The target is a bacterial toxin of the BrnT family: MVYTKNKSFSFEWDNLKSEKNLKKHGVSFELAMTVFDDPWAWITTDEKHSTVTEVREWIVGLSDNGVLVVVFTKRLHGKVYRIISARAASRRERRIYEDFKKLSF

The starting antibody Fv, with heavy (HC) and light (LC) chains each numbered sequentially: VH: QVQLVQSGAEVKKPGASVKVSCKASGYTFTSFLDHWVRQAPGQGLEWMGYIAPAKGVAKYNEKFRGKATMTSDTSASTAYMELSSLRSDDTAVYYCARSDWFSLYFDYWGQGTTVTVSS VL: DIVMTQSPSTLSASVGDRVTITCKASQDIEKYLAWYQQKPGKAPKLLISDASTLQSGVPSRFSGSGSGTEFTLTISSLQPDDFATYFCQQLDDYPLTFGQGTKLEIK

A model of the two together, with the target as the first chain:
Amino acid sequence: MVYTKNKSFSFEWDNLKSEKNLKKHGVSFELAMTVFDDPWAWITTDEKHSTVTEVREWIVGLSDNGVLVVVFTKRLHGKVYRIISARAASRRERRIYEDFKKLSF
Amino acid sequence: QVQLVQSGAEVKKPGASVKVSCKASGYTFTSFLDHWVRQAPGQGLEWMGYIAPAKGVAKYNEKFRGKATMTSDTSASTAYMELSSLRSDDTAVYYCARSDWFSLYFDYWGQGTTVTVSS
Amino acid sequence: DIVMTQSPSTLSASVGDRVTITCKASQDIEKYLAWYQQKPGKAPKLLISDASTLQSGVPSRFSGSGSGTEFTLTISSLQPDDFATYFCQQLDDYPLTFGQGTKLEIK
């Protein structure tokens, strides 16, 4: 699946994984895409789950419905972001996100 | 092959300042936090704060606000901590350490920089 | 600030012993605790994250348990390489804080 939302890059995902993720976590990958619009979002490398051929990253940011944690990988030299999983941020993760946002003001 | 390499030992007089460097390699510098930890002689570990290189923003343990200034140079993959108005009780080993944004455990540490403040 | 209290401060033990070090938090920190080992003149080394997750390359004789306010580090059969100082660290809220350390000495 390929989705474009007023960006220099587009999104893709596996439809079966999206359905499993929605059932497991209550978060659609359509909602997960909106985290990438948050200028306060934080991105880090997921070294434990990355391979030589697929670097996985986490983004934590405000979606259209709450703070989410989204696991993704970049493809086609950053022109495509493949969403792998998404979930609501925990209470602790939301606190860390808000603390960081305060430092940036 | 993540590695953090710190600058060498320093001997300073009271009232001086010192700037310790921490050069990162083997990972994307801007994807992680660089923390600073103090260990006075024969004492435990004390978290001083971090620099977030991606945003150029530091967070301090309030105990060290005004004493420590944490910065980074992303083009050199290097974090810095400057200690001002040194006193003899600032004598310690200073470590840098890496964490990701959320887990906050320190998976890699620099070798330590001994700062000695004596008259 | 969250205060982390380790016990004992010093522990004398022999090779082959089972040793347990405890860490108590001044408030509920859920599972957000790490254990570090430090040898003289060296930087600390991460052993355990999230109370019980053993880090890669750490011998399986090390284990962590606990949640909330009480946590333990256990070494099931002490080896010569294990004589060191051990620190817990809470990772729940800023400022991040360490326990005062437990020095494990050869008896």

Every structure and outcome below is a computational prediction, and none has been measured in an assay.

## Variant 1: HC F102L

In the starting template, HC F102 of CDR-H3 rests against target W58, V60 and E93 and makes a backbone hydrogen bond to target R92.

With leucine there, the variant ranks higher and becomes the template. HC L102 keeps those contacts and adds target W42, although HC L33, A52 and A54 lose touch with that tryptophan. HC W101 gains target T44, while HC K59 and LC Y94 gain target D99. A branched aliphatic side chain probably fits this largely hydrophobic patch more easily than a rigid ring.

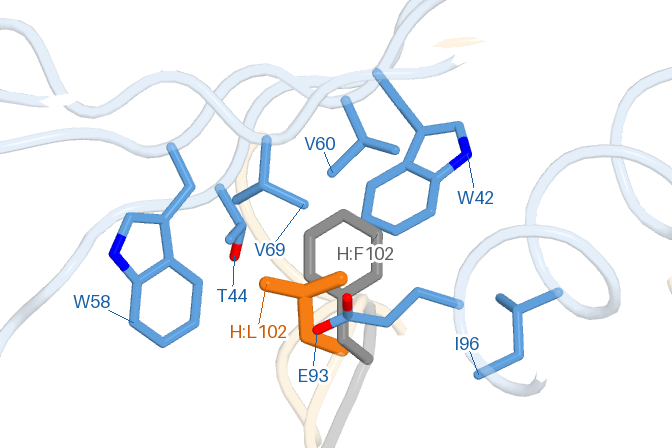
HC F102L, with the old side chain in gray, the new one in orange, and target residues including W42, W58, V60 and E93 in blue. Dashes in these pictures mark polar contacts in a single prediction; only those that persist from model to model count as bonds in the text.

## Variant 2: HC K59T / LC D92E

HC K59 in CDR-H2 lies against target L103 and forms a salt bridge with target D99. LC D92 in CDR-L3 holds target R95 through a salt bridge and a backbone hydrogen bond.

The pair ranks far lower and is discarded. The complex cannot be placed reliably, so there are no new contacts to interpret. Threonine lacks the charge and reach of lysine, which makes it a plausible culprit, but the two substitutions are not separated here.

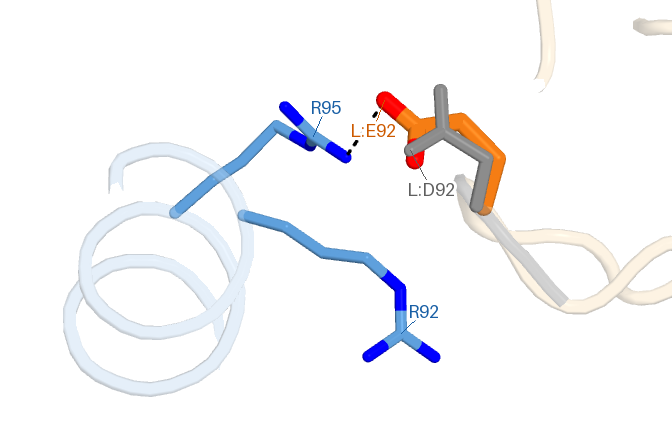
LC D92E, shown with target R92 and R95.

## Variant 3: HC F32Y / LC L91N

HC F32 in CDR-H1 contacts target T45 and E47, and LC L91 in CDR-L3 makes a backbone hydrogen bond to target R92.

These substitutions are predicted to be tolerated, with no real change in rank, and the template stays. HC Y32 hydrogen-bonds to target E47 and touches target T44. LC N91 keeps the backbone bond, and LC D92 gains a salt bridge to target R92. Losses may offset those gains: HC W101 leaves target T44, and HC Y105 no longer bonds to target K48.

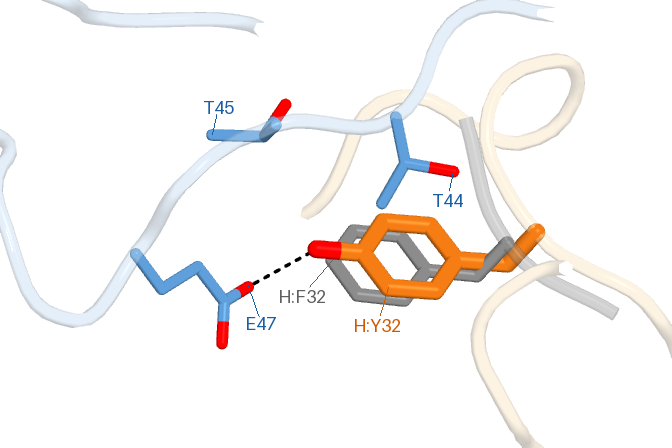
HC F32Y beside target T44, T45 and E47.

## Variant 4: LC D92E / LC D93R

Both of these CDR-L3 aspartates form salt bridges with target R95. LC D92 also has a backbone hydrogen bond to it, and LC D93 lies against it.

The modelled interface improves, and both substitutions enter the template. LC E92 now makes salt bridges and backbone hydrogen bonds with both target R92 and R95, perhaps helped by its extra methylene. LC R93 stays against target R95 despite their like charges. In CDR-H3, HC L102 gains target I96, while HC D100 and W101 lose target T44 and HC S103 loses its bond to target R92.

Neither substitution can take the credit alone. Since glutamate is acceptable here, suspicion for variant 2 falls more on HC K59T.

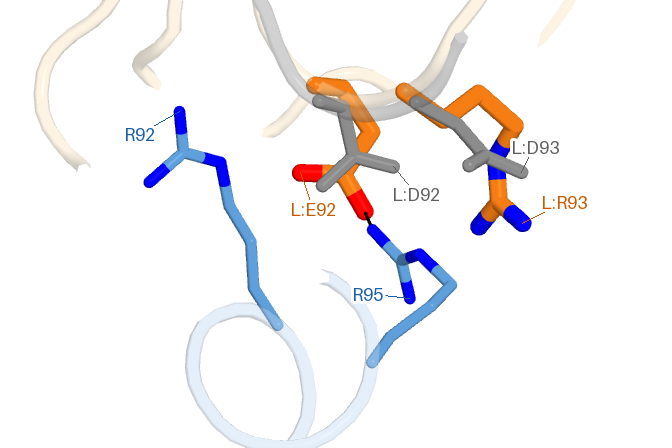
LC D92E / LC D93R with target R92 and R95.

## Variant 5: HC F32E / HC Y50H

HC F32 sits against target T45 and E47, whereas HC Y50 in CDR-H2 only grazes target F100 and L103.

This combination is predicted to be strongly damaging and is dropped. HC H50 settles against target F100, which HC K55 and V57 leave. HC E32 hydrogen-bonds to target T44 but puts a negative charge near target E47. Repulsion between the carboxylates is a likely contributor, though the histidine may share the blame.

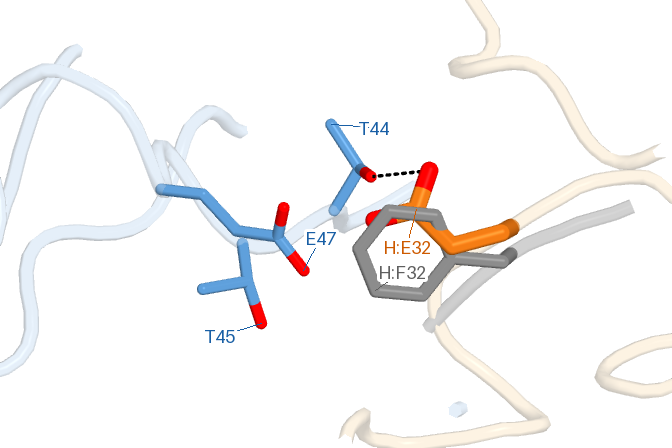
HC F32E near target T44, T45 and E47.

## Variant 6: HC S31I / HC L102W

HC S31 in CDR-H1 touches target T44 and makes a backbone hydrogen bond to it. HC L102 nestles among target W58, V60, E93 and I96.

The variant underperforms in silico by a wide margin, so the template stands. HC I31 adds target T45 and HC W102 adds target W42 and Y97, each keeping its old partners. Meanwhile HC F32 loses target T45, and LC E92 loses its backbone bond to target R92. The extra bulk may disturb neighbouring loops, so touching more of the target need not mean fitting it better.

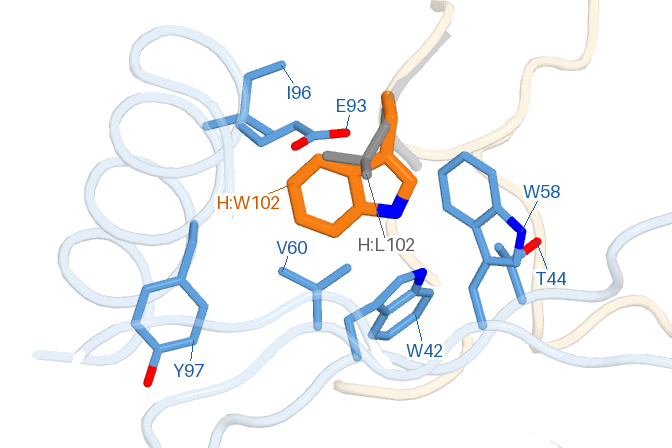
HC L102W among target residues including W42, W58, V60, I96 and Y97.

## Variant 7: HC S31W

This time HC S31, the small residue against target T44, is replaced on its own.

Tryptophan ranks lower and is not kept. The backbone hydrogen bond survives, but the ring lies on target T45, V55 and E57. HC L102 loses target V60 and I96, and HC V57 loses target F100. A large side chain here seems to gain its contacts at the cost of hydrophobic packing elsewhere.

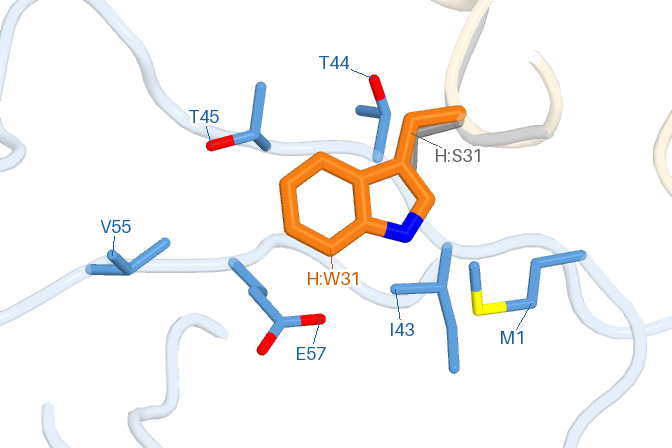
HC S31W with target residues including T44, T45, V55 and E57.

## Variant 8: HC D100L

HC D100 in CDR-H3 makes only glancing contact with target T44 and W58.

The modelled interface deteriorates, and the aspartate stays. HC L100 merely brushes target T44 and T45, while HC F32 loses target T45 and HC L102 loses target V60. The direct contacts explain little, but the aspartate may help shape the loop.

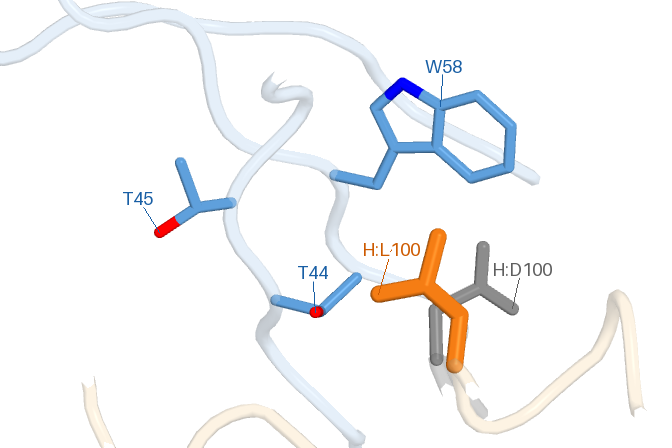
HC D100L next to target T44, T45 and W58.

## Variant 9: HC R98F

At the base of CDR-H3, HC R98 forms a salt bridge with target E47.

Phenylalanine is predicted to destabilize the complex severely and is rejected. It finds no consistent partner on the target, and HC L102 loses target E93 and I96. HC Y27 comes against target E47 but supplies no positive charge. The missing salt bridge is the simplest explanation, possibly compounded by a shift in CDR-H3.

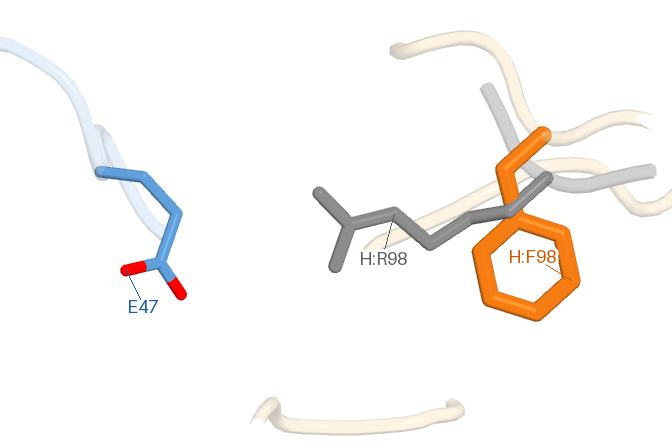
HC R98F and target E47.

## Variant 10: HC L102Y

HC L102 spans target W58 and V60 on a strand and target E93 and I96 on a helix.

The tyrosine variant underperforms in silico, leaving leucine in place. HC Y102 retains target W58 and the backbone bond to target R92, but trades its other partners for target T44. The longer, polar-tipped ring apparently cannot sit where leucine does, in line with the results for phenylalanine and tryptophan.

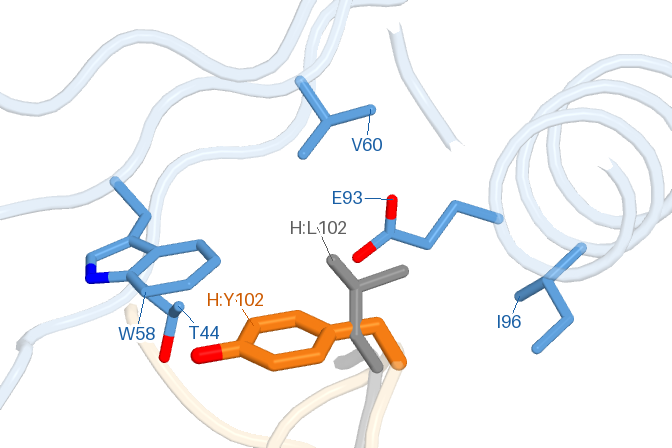
HC L102Y with target T44, W58, V60, E93 and I96.

## Variant 11: HC W101L

HC W101 in CDR-H3 covers a broad hydrophobic surface made of target W42, V60, I96, Y97 and F100.

Leucine is predicted to be advantageous and joins the template. HC L101 keeps only target W42, I96 and F100. HC S103 regains its backbone bond to target R92 as LC E92 loses its own, and HC Y50 reaches target L103, while HC F32 and V57 give up some packing. The smaller side chain may let the loop seat more comfortably while still covering the important part of the patch.

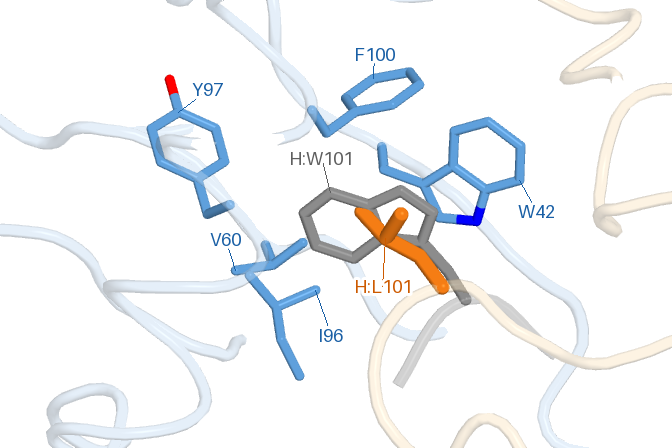
HC W101L against target W42, V60, I96, Y97 and F100.

## Variant 12: HC Y27R / LC R93K

HC Y27 in CDR-H1 only skims target E47, and LC R93 lies against the like-charged target R95.

Together the substitutions rank far lower, and neither is kept. Neither new side chain holds a steady contact with the target. HC R98 loses its salt bridge to target E47, and HC S31 shifts from target T44 toward W42 and I43. The lost salt bridge recalls variant 9 and may reflect a disturbed CDR-H1, but either substitution could be responsible.

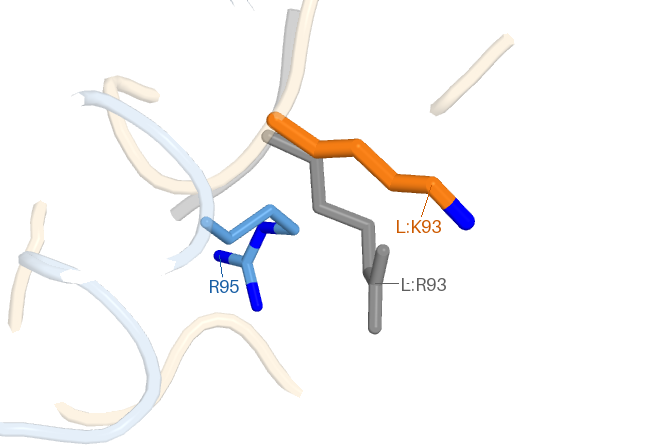
LC R93K beside target R95.

## Variant 13: LC E92H

LC E92 forms salt bridges with target R92 and R95, plus a backbone hydrogen bond to the latter.

The ranking is essentially unchanged, so the template keeps glutamate. LC H92 preserves the backbone bond and loses the salt bridges. They therefore appear dispensable in this setting, which cautions against attributing the gain in variant 4 to charge pairing alone.

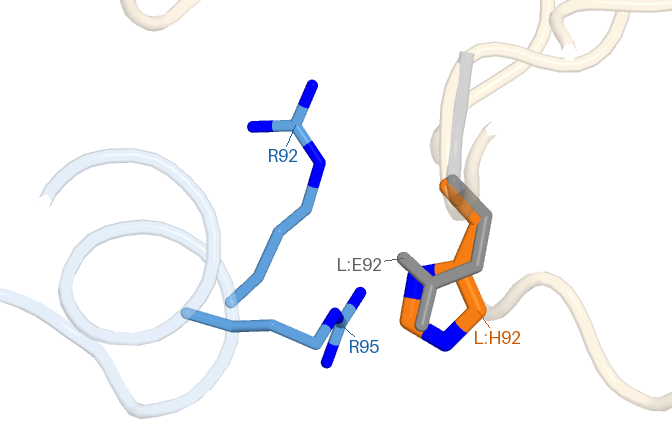
LC E92H with target R92 and R95.

## Variant 14: HC A58V

HC A58 in CDR-H2 has only marginal contact with target L103.

Valine is predicted to be neutral and is not adopted. It remains just as peripheral. Nearby, HC V57 gains target F100 and S104, HC K59 gains target D99, and HC Y50 loses target L103. The side chain probably contributes too little to the interface for this small change to matter.

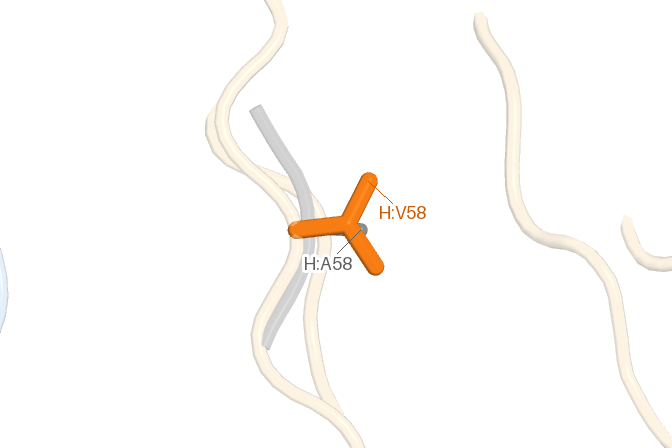
HC A58V, with no target residue close enough to be drawn.

## Variant 15: HC Y27K / HC L102F

HC Y27 is just within reach of target E47, while HC L102 contacts target W58, V60, E93 and I96.

The pair is predicted to destabilize the complex, and the template is retained. HC K27 has no stable target partner. HC F102 gains target W42 and Y97 but loses W58, and HC S31 loses its hold on target T44. The result agrees with the earlier preference for leucine, though the lysine may matter too: both variants with a basic residue at HC 27 show HC S31 displaced.

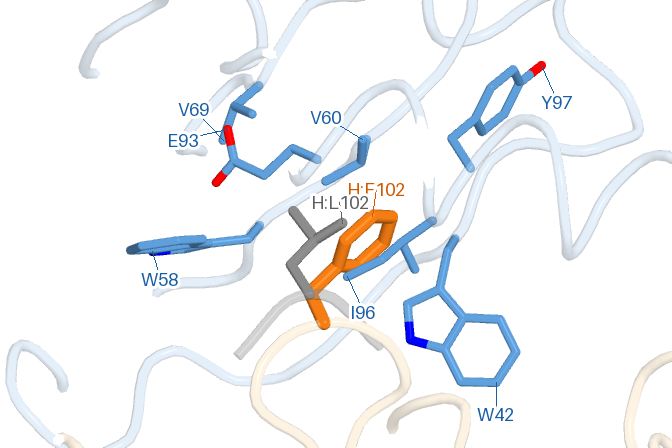
HC L102F among target residues including W42, W58, V60, I96 and Y97.

## The best design and what the predictions favor

Variant 11 is the best overall, carrying HC W101L / HC L102 from F102L together with LC D92E / LC D93R. It ranks far higher than the start, and its interface is modelled with confidence.

Its sequence: VH: QVQLVQSGAEVKKPGASVKVSCKASGYTFTSFLDHWVRQAPGQGLEWMGYIAPAKGVAKYNEKFRGKATMTSDTSASTAYMELSSLRSDDTAVYYCARSDLLSLYFDYWGQGTTVTVSS VL: DIVMTQSPSTLSASVGDRVTITCKASQDIEKYLAWYQQKPGKAPKLLISDASTLQSGVPSRFSGSGSGTEFTLTISSLQPDDFATYFCQQLERYPLTFGQGTKLEIK

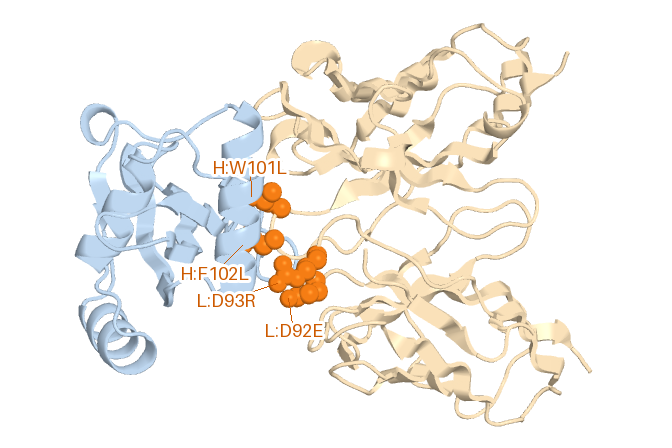
The whole final complex, with the target in pale blue, the binder in pale orange and side chains that differ from the start as orange spheres.

The predictions favor an interface centred on CDR-H3, with medium-sized aliphatic side chains at HC 101 and 102 facing target W42, W58, V60, I96 and F100. Leucine outperforms an aromatic residue at each position in single substitutions. Around that core, they favor arginine at HC 98 to pair with target E47, aspartate at HC 100, and a small residue at HC 31 against target T44. Keeping HC Y27 and K59 also looks prudent, although that evidence comes only from paired substitutions.

CDR-L3 meets target R92 and R95. The LC E92 / LC R93 pair is preferred over the original aspartates, but histidine serves about as well at LC 92. The changes to avoid, on these predictions, are aromatic bulk at HC 31, 101 or 102, loss of the positive partner for target E47, and probably an acidic residue beside it at HC 32.